The target was a CAP domain-containing protein from Cytophagales. Its site was an exposed strand flanked by loops and short helical stretches, and the binder was a 68-residue miniprotein.

Target sequence: MKKNIIVLLLTVTVFSCDKNDDPQPSTVEDEVLSLINDHRRSLGLANLELNTVIMEEARAHSCQMAEGSVPFGHQGFGDRVKRINEKIDGGASAENVANGYPTPQSVVAGWLNSSGHKKNIEGNYNLTGIGICKKENGTLYYTQIFIKK

Starting binder: QIPFASSMIFFGGKLSKKQKEKLEVLMKLQYATEDILEKLRDSKEYRKLYEKIDEKFHESAEKIQKEK

A model of the two together, with the target as the first chain:
Amino acid sequence: MKKNIIVLLLTVTVFSCDKNDDPQPSTVEDEVLSLINDHRRSLGLANLELNTVIMEEARAHSCQMAEGSVPFGHQGFGDRVKRINEKIDGGASAENVANGYPTPQSVVAGWLNSSGHKKNIEGNYNLTGIGICKKENGTLYYTQIFIKK
Amino acid sequence: QIPFASSMIFFGGKLSKKQKEKLEVLMKLQYATEDILEKLRDSKEYRKLYEKIDEKFHESAEKIQKEK
Repeated sequence: MKKNIIVLLLTVTVFSCDKNDDPQPSTVEDEVLSLINDHRRSLGLANLELNTVIMEEARAHSCQMAEGSVPFGHQGFGDRVKRINEKIDGGASAENVANGYPTPQSVVAGWLNSSGHKKNIEGNYNLTGIGICKKENGTLYYTQIFIKK
Repeated sequence: QIPFASSMIFFGGKLSKKQKEKLEVLMKLQYATEDILEKLRDSKEYRKLYEKIDEKFHESAEKIQKEK
């Protein structure tokens, strides 16, 4: 009687391992990167290349801030860079975060109107990742991480 | 809600023990300030204050990392 239920619950998860596990950027994440690279090209700077490892870290941080499991800001940035560098062996790094901007255009404009954020966007980096997560109330949280490899 | 943003930079080069200690203190202060001021962001005055403070944190991090 009691033994038949436990076996059924353990078999449900097997097939998921066959998928391509590489994360894909959302349309909004792609648009933020496109606007950042438009700005860089207007200054004669090279495009930043999307890196999946960096994007995963940026997305995780945005989701943790949106869920309230970490405060808004840069807490944990050293650990994010350490984990990224275990895989891509980068050097210089930077991070921009934001919340409450409703659109890609608005967050990029907001960052470009701030000297620290603008300096990061225009910095000597070649790899980036952008992650966006929505809080239950609809507020968008943004993280962009920059790496020089 | 009123939009809110923060920035951070590491140059990635070798840092002396003294530079690492200074940067750690700056980062802890930045984290506490981010938390306090985000909770007070209901007014333009506090948002403008935070924007100036973020700029100073970024400038200070750069200065510490460029010390020689």

What each sequence change did was inferred from modelled complexes, so structures and outcomes alike were computed, not measured.

The binder's first strand paired with the target's strand from Ser93 to Asn99. One binder helix lay against the target's loop from Phe72 to Gln75, and the other reached the target's Ser115 to Asn120. Each variant was built on the baseline, the best design up to that point.

The first variant put tyrosine in place of Asp35 and arginine in place of Glu38. Asp35 had grazed the target's Pro71, while Glu38 had rested on its Phe72 and hydrogen-bonded to its Asn99. The predicted result was a large loss of binding relative to the baseline. No reliable arrangement of the complex emerged, so added bulk and reversed charge could not be told apart as causes.

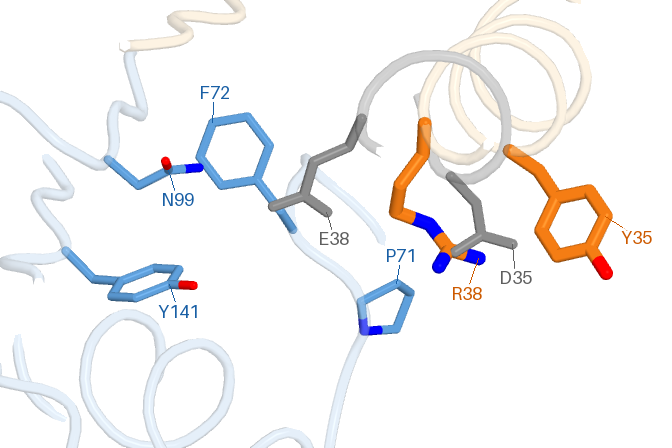
Tyrosine in place of Asp35 and arginine in place of Glu38 near the target's Pro71, Phe72 and Asn99, with old side chains gray, new ones orange and target residues blue. In every panel, a dashed line is a polar contact in that particular model; the description keeps to bonds found in a majority of the models.

Leucine was tried in place of Phe10, which lay against the target's Phe77 and paired with the backbone of its Ser93. Following this swap, the binder was predicted to bind much more tightly, and it became the baseline. Leucine kept both interactions, while the binder's Gln1 gained contact with the target's Gly100 and Thr139, and Ser7 with the target's Gly116. A smaller hydrophobic side chain may have let the whole strand settle better.

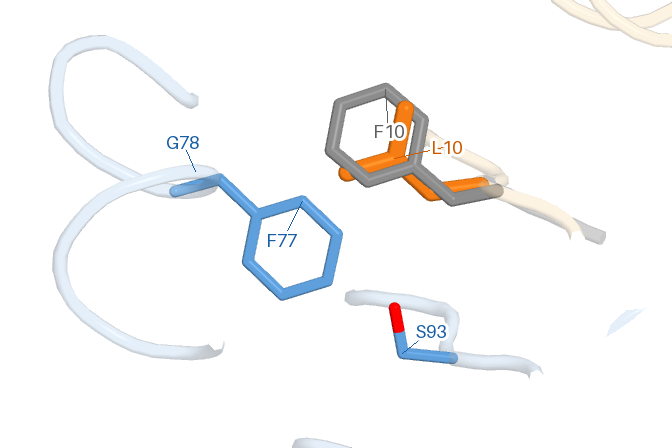
Leucine in place of Phe10, with the target's Phe77, Gly78 and Ser93.

Isoleucine went in place of Ala5, whose methyl group met the target's Ala98 and His117. Relative to the baseline, this greatly weakened the modelled association. Isoleucine also reached the target's Tyr101 and Trp111, but contacts elsewhere vanished, including the hydrogen bond from Glu38 to the target's Asn99. The extra bulk probably wedged the partners apart.

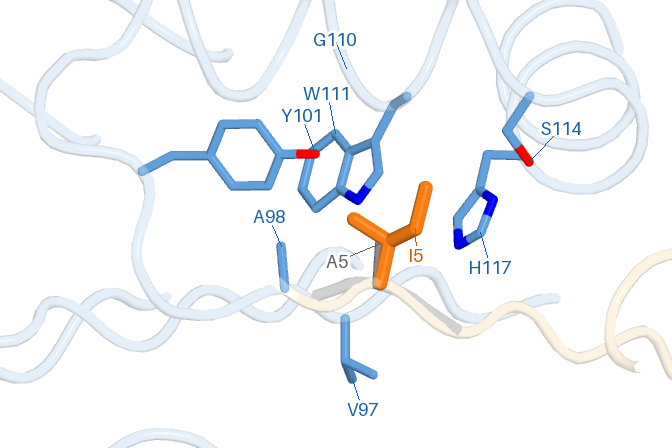
Isoleucine in place of Ala5, among the target's Ala98, Tyr101, Trp111 and His117.

Another variant combined leucine in place of Ile2 with methionine in place of Glu34. Ile2 had only brushed the target's Asn99, whereas Glu34 had touched its Gly73 and hydrogen-bonded to the backbone of its His74. The pair made the predicted interaction much weaker. Neither new residue held a lasting contact. Methionine could not reproduce the carboxylate's hydrogen bond, a plausible cause, although neither swap was tested alone.

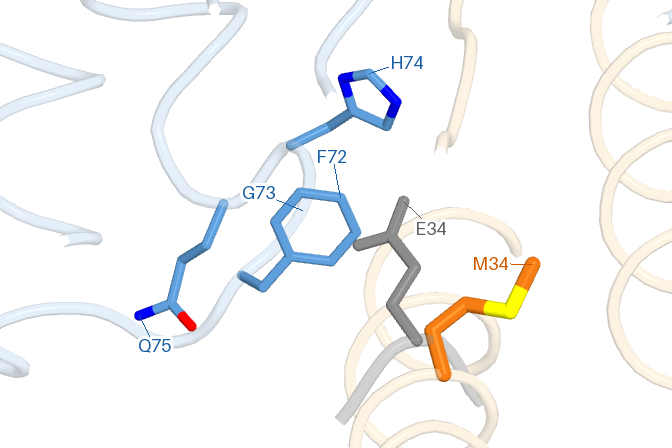
Methionine in place of Glu34, beside the target's loop from Phe72 to Gln75.

Methionine in place of Gln1 was then paired with isoleucine in place of Ala5. Gln1 had lain on the target's Gly100 and Thr139, and Ala5 on its Ala98 and His117. Computed binding fell far below the baseline. Methionine merely skimmed the target's Asn99, and isoleucine again pressed on its Tyr101 and Trp111. The isoleucine had been costly enough by itself to account for this.

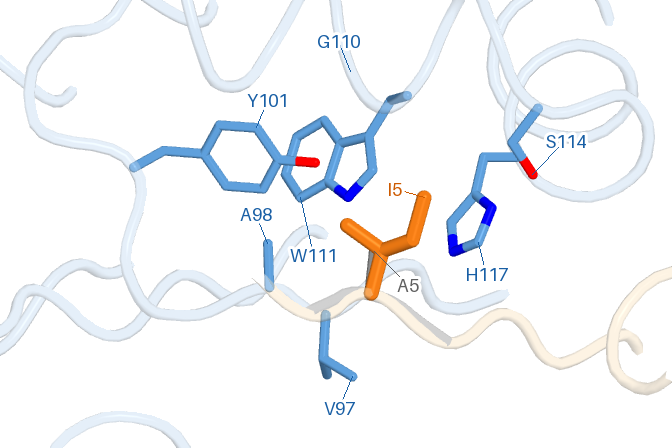
Isoleucine in place of Ala5, with the target's Val97, Ala98, Tyr101, Trp111 and His117.

Asparagine in place of Gln30 shortened a side chain that scarcely reached the target's His74. This binder was expected to bind less tightly. The marginal contact remained, and hydrogen bonds appeared elsewhere as Gln1 left the target's Gly100. These changes did not explain the loss, though asparagine is generally less suited to a helix than glutamine.

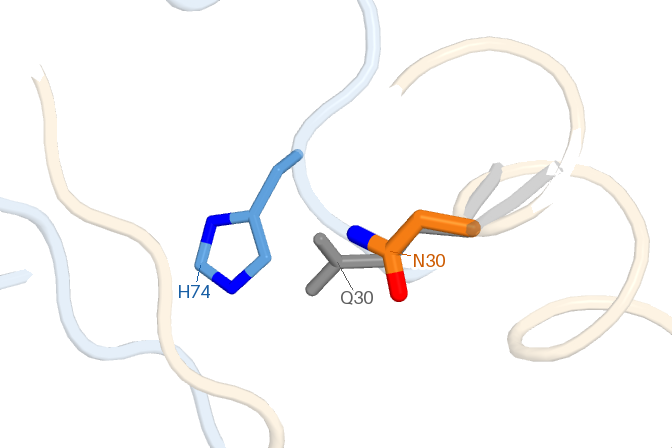
Asparagine in place of Gln30, near the target's His74.

Arginine was placed at the position of Leu10, the neighbour of the target's Phe77 and backbone partner of its Ser93. The swap weakened the predicted association. Arginine left Phe77 for the target's Asn120, and the pairing with Ser93 passed to the binder's Phe11. A long, charged side chain apparently suited this aromatic surface less well than leucine, and the strand's end rearranged.

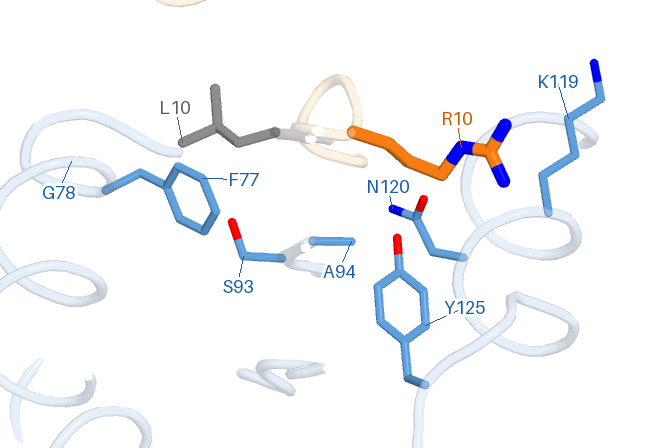
Arginine in place of Leu10, with the target's Phe77, Ser93 and Asn120.

Serine was tried in place of Met8, which nestled against the target's His74 and Phe77 and bonded through its backbone to the target's Glu95 and Asn120. This made the modelled interaction weaker. Serine retained those partners and added a backbone hydrogen bond to His74. It probably covered less of the two rings than methionine had, giving up hydrophobic burial.

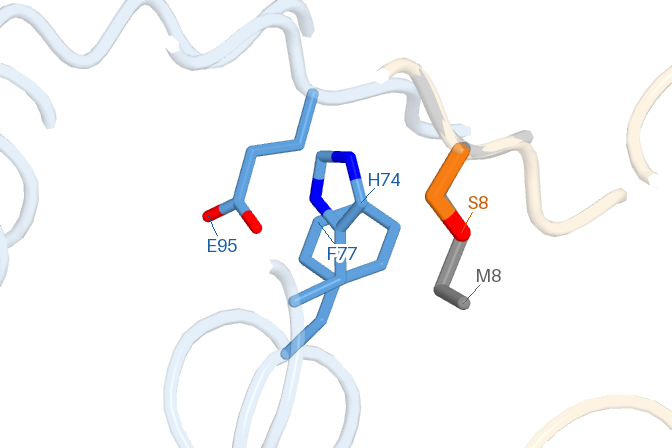
Serine in place of Met8, with the target's His74, Phe77 and Glu95.

The next variant carried tyrosine in place of Pro3 and leucine in place of Ser7. Pro3 had rested on the target's Gly100 and Tyr101. Ser7 had sat against the target's Gly116 and His117, its backbone hydrogen-bonded to His74 and His117. The prediction was a large loss of binding. The binder found no dependable position, and either larger residue might have crowded the strand.

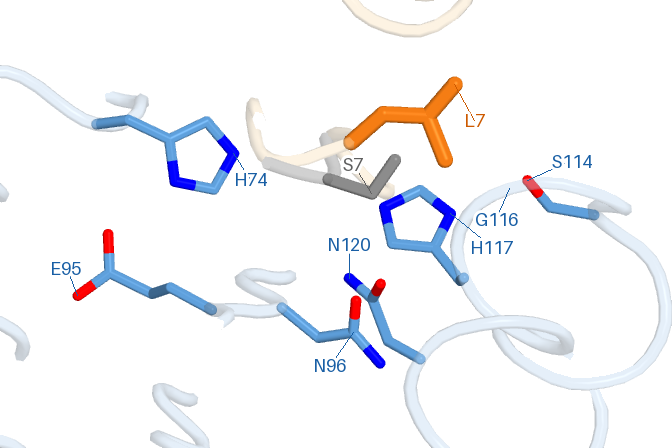
Leucine in place of Ser7, with the target's His74, Gly116 and His117.

Glutamate in place of Asp35, which lightly touched the target's Pro71, came with arginine in place of Glu62, which formed a salt bridge with the target's Lys119. Following these swaps, the binder was predicted to bind far less tightly. Neither new side chain stayed in contact with the target. Setting a positive charge opposite a lysine was a likely penalty, but its share was not isolated.

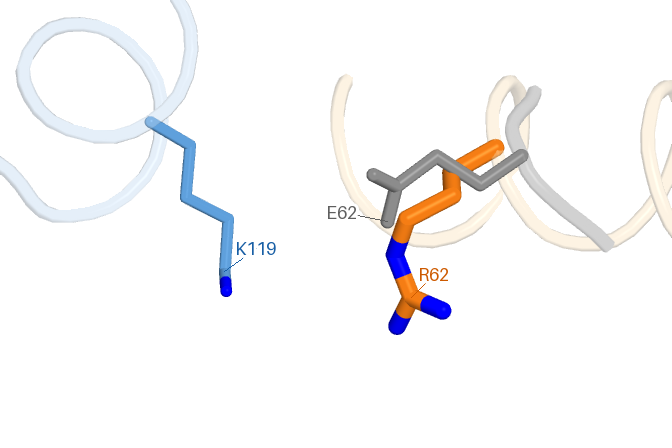
Arginine in place of Glu62, opposite the target's Lys119.

Threonine went in place of Arg41, a loop residue hydrogen-bonded to the target's Asn99. Relative to the baseline, it sharply weakened the computed association. Threonine made no persistent contact, and the binder's Gln1, Ser7 and Ile9 also lost contacts. It was probably too short to supply a tether that had helped steady the complex.

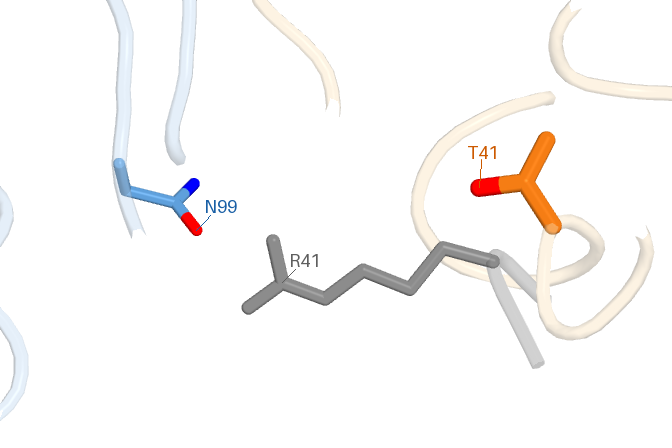
Threonine in place of Arg41, near the target's Asn99.

Isoleucine in place of Ala5 was also combined with asparagine in place of His58. Ala5 had faced the target's Ala98 and His117. His58 had lain on the target's Gly116 and Lys119, hydrogen-bonding to the Gly116 backbone and to Asn120. The swaps made the predicted interaction far weaker, and no trustworthy complex was obtained. Given the known cost of the isoleucine, the asparagine's effect remained uncertain.

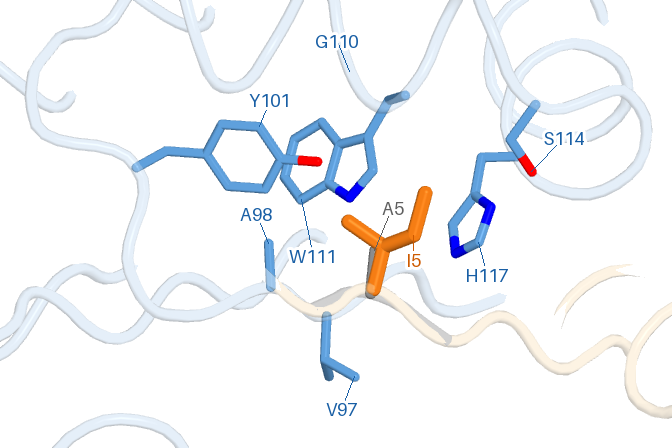
Isoleucine in place of Ala5, facing the target's Ala98, Trp111 and His117.

Tyrosine in place of Glu34 was paired with methionine in place of Glu62. These glutamates had engaged the target's Gly73 and His74, and its Lys119, respectively. The result was a large predicted loss of binding, with the binder's placement left unresolved. Removing a charged anchor from each helix may have been responsible, though either swap could have dominated.

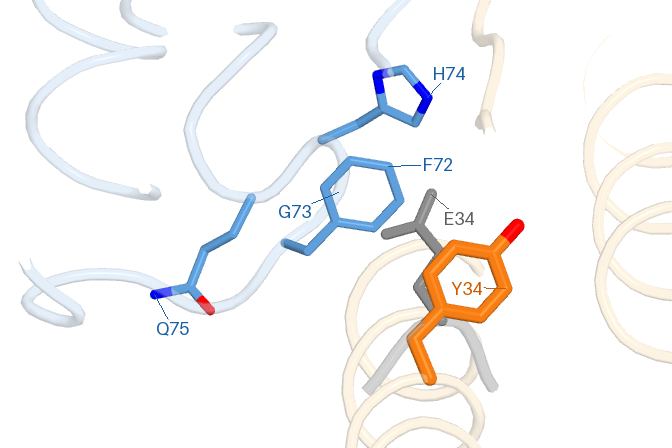
Tyrosine in place of Glu34, beside the target's Phe72, Gly73, His74 and Gln75.

A further variant put glutamate in place of Gln1 and isoleucine in place of Phe4. Gln1 had touched the target's Gly100 and Thr139, while Phe4 had leaned on its Phe72 and paired with the backbone of its Asn99. This binder was expected to bind more tightly, and it became the baseline. Glutamate only brushed the target, whereas isoleucine kept the old interactions and also lay against Asn99. The binder's Glu51 gained a hydrogen bond to the target's Ser114, and Arg41 one to the Asn99 backbone. Isoleucine's preference for strands may have helped, but neither swap could be credited separately.

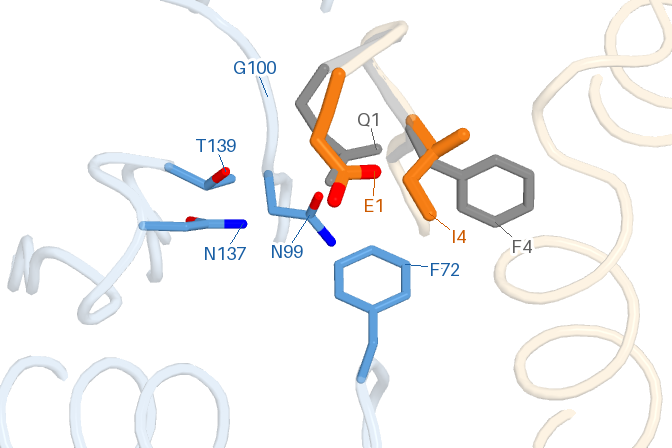
Glutamate in place of Gln1 and isoleucine in place of Phe4, with the target's Phe72, Asn99, Gly100, Asn137 and Thr139.

Tyrosine was tried in place of His58, which bridged the target's Gly116 backbone and Asn120 while resting on its Lys119. The swap greatly weakened the modelled association. Tyrosine still bonded to Asn120, but the bond to Gly116 disappeared, as did that from Glu51 to the target's Ser114. Histidine's compact ring, with its two nitrogens, seemed better shaped to serve both partners.

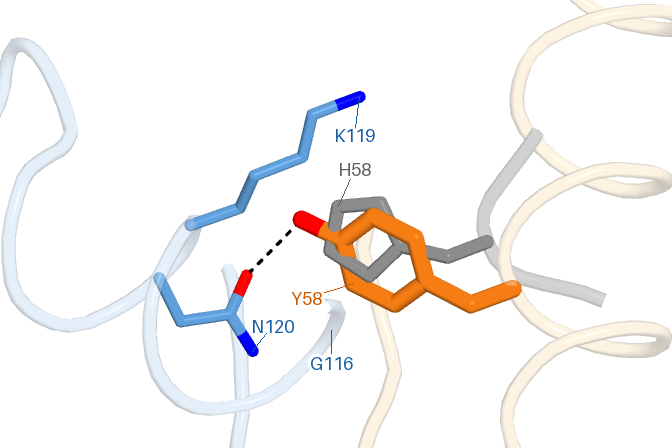
Tyrosine in place of His58, with the target's Gly116, Lys119 and Asn120.

Glutamate in place of Ala5 came with alanine in place of Ser7. Both old residues had touched the target's His117, with Ala5 also meeting its Ala98 and the Ser7 backbone bonding to its His74 and His117. The pair made the predicted interaction much weaker. Alanine preserved the serine's contacts, and glutamate reached the target's Trp111 and hydrogen-bonded to its Tyr101, but the binder's Glu51 and His58 lost hydrogen bonds. Crowding and a partly buried charge were possible causes, as was the missing hydroxyl.

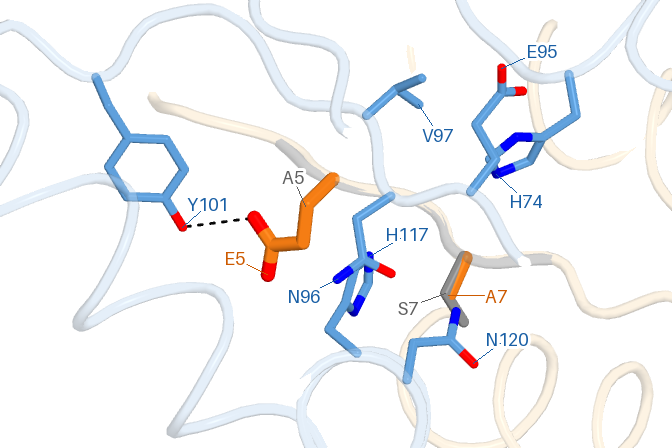
Glutamate in place of Ala5 and alanine in place of Ser7, with the target's His74, Val97, Tyr101 and His117.

Lysine went in place of Met8, the strand residue lying against the target's His74 and Phe77. Computed binding showed a large loss relative to the baseline, and no convincing complex formed. Lysine roughly matched methionine in length, which suggested that its charge was poorly accommodated against these rings.

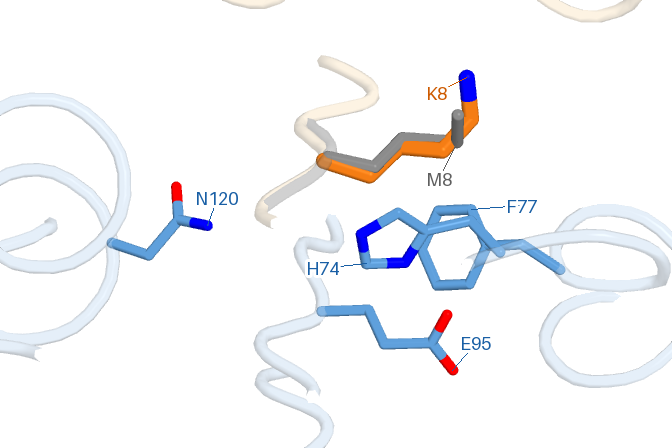
Lysine in place of Met8, with the target's His74, Phe77, Glu95 and Asn120.

Alanine in place of Ser7 was examined alone, at the position that touched the target's His117 and bonded through its backbone to that residue and His74. Following this swap, the binder was predicted to bind far less tightly. Its position on the target became uncertain. The hydroxyl evidently mattered in a way the contacts did not reveal, and its removal could have explained the earlier loss alongside glutamate at position 5.

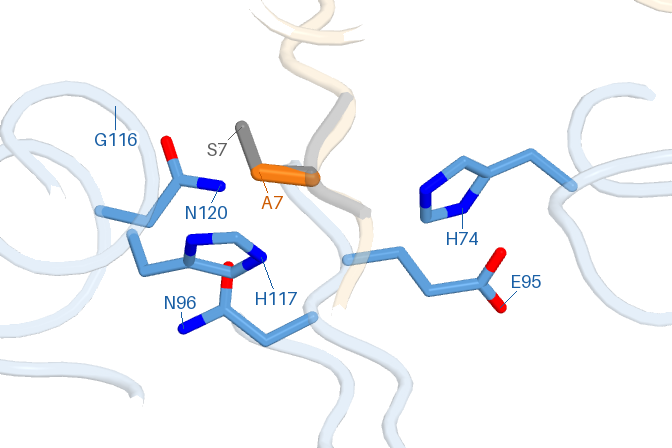
Alanine in place of Ser7, with the target's His74, Asn96, Gly116 and His117.

The best design therefore carried glutamate in place of Gln1, isoleucine in place of Phe4 and leucine in place of Phe10. Its interface was modelled with confidence, and its predicted binding far exceeded that of the start.

Final binder: EIPIASSMILFGGKLSKKQKEKLEVLMKLQYATEDILEKLRDSKEYRKLYEKIDEKFHESAEKIQKEK

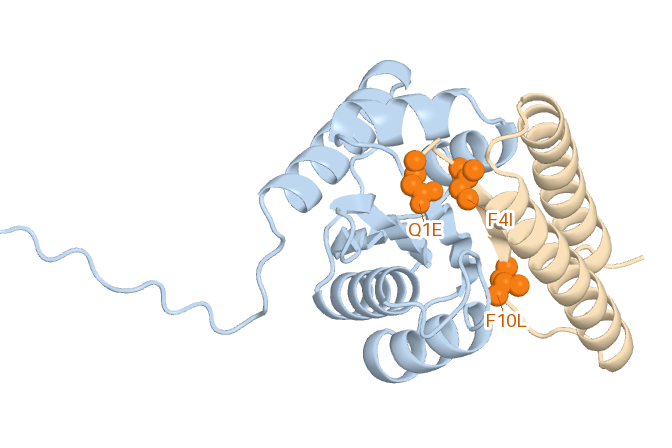
The whole final complex, with the target pale blue, the binder pale orange and the side chains that differ from the start as orange spheres.

The predictions favored a binder strand paired with the target's Ser93 to Asn99 and lined with closely fitting side chains. Position 5 did best as a small alanine against the target's His117, position 7 as serine, and positions 8 and 10 as methionine and leucine against the target's Phe77. Isoleucine suited position 4, at least alongside glutamate at position 1.

Around this strand, the predictions favored polar anchors of the right reach: Arg41 for the target's Asn99, His58 for its Gly116 and Asn120 and, on less direct evidence, Glu34 for its His74 backbone. They disfavored bulk at position 5, positive charge at positions 8 and 10, loss of the Ser7 hydroxyl, a short side chain at position 41 and a larger ring at position 58, even where a swap brought new contacts.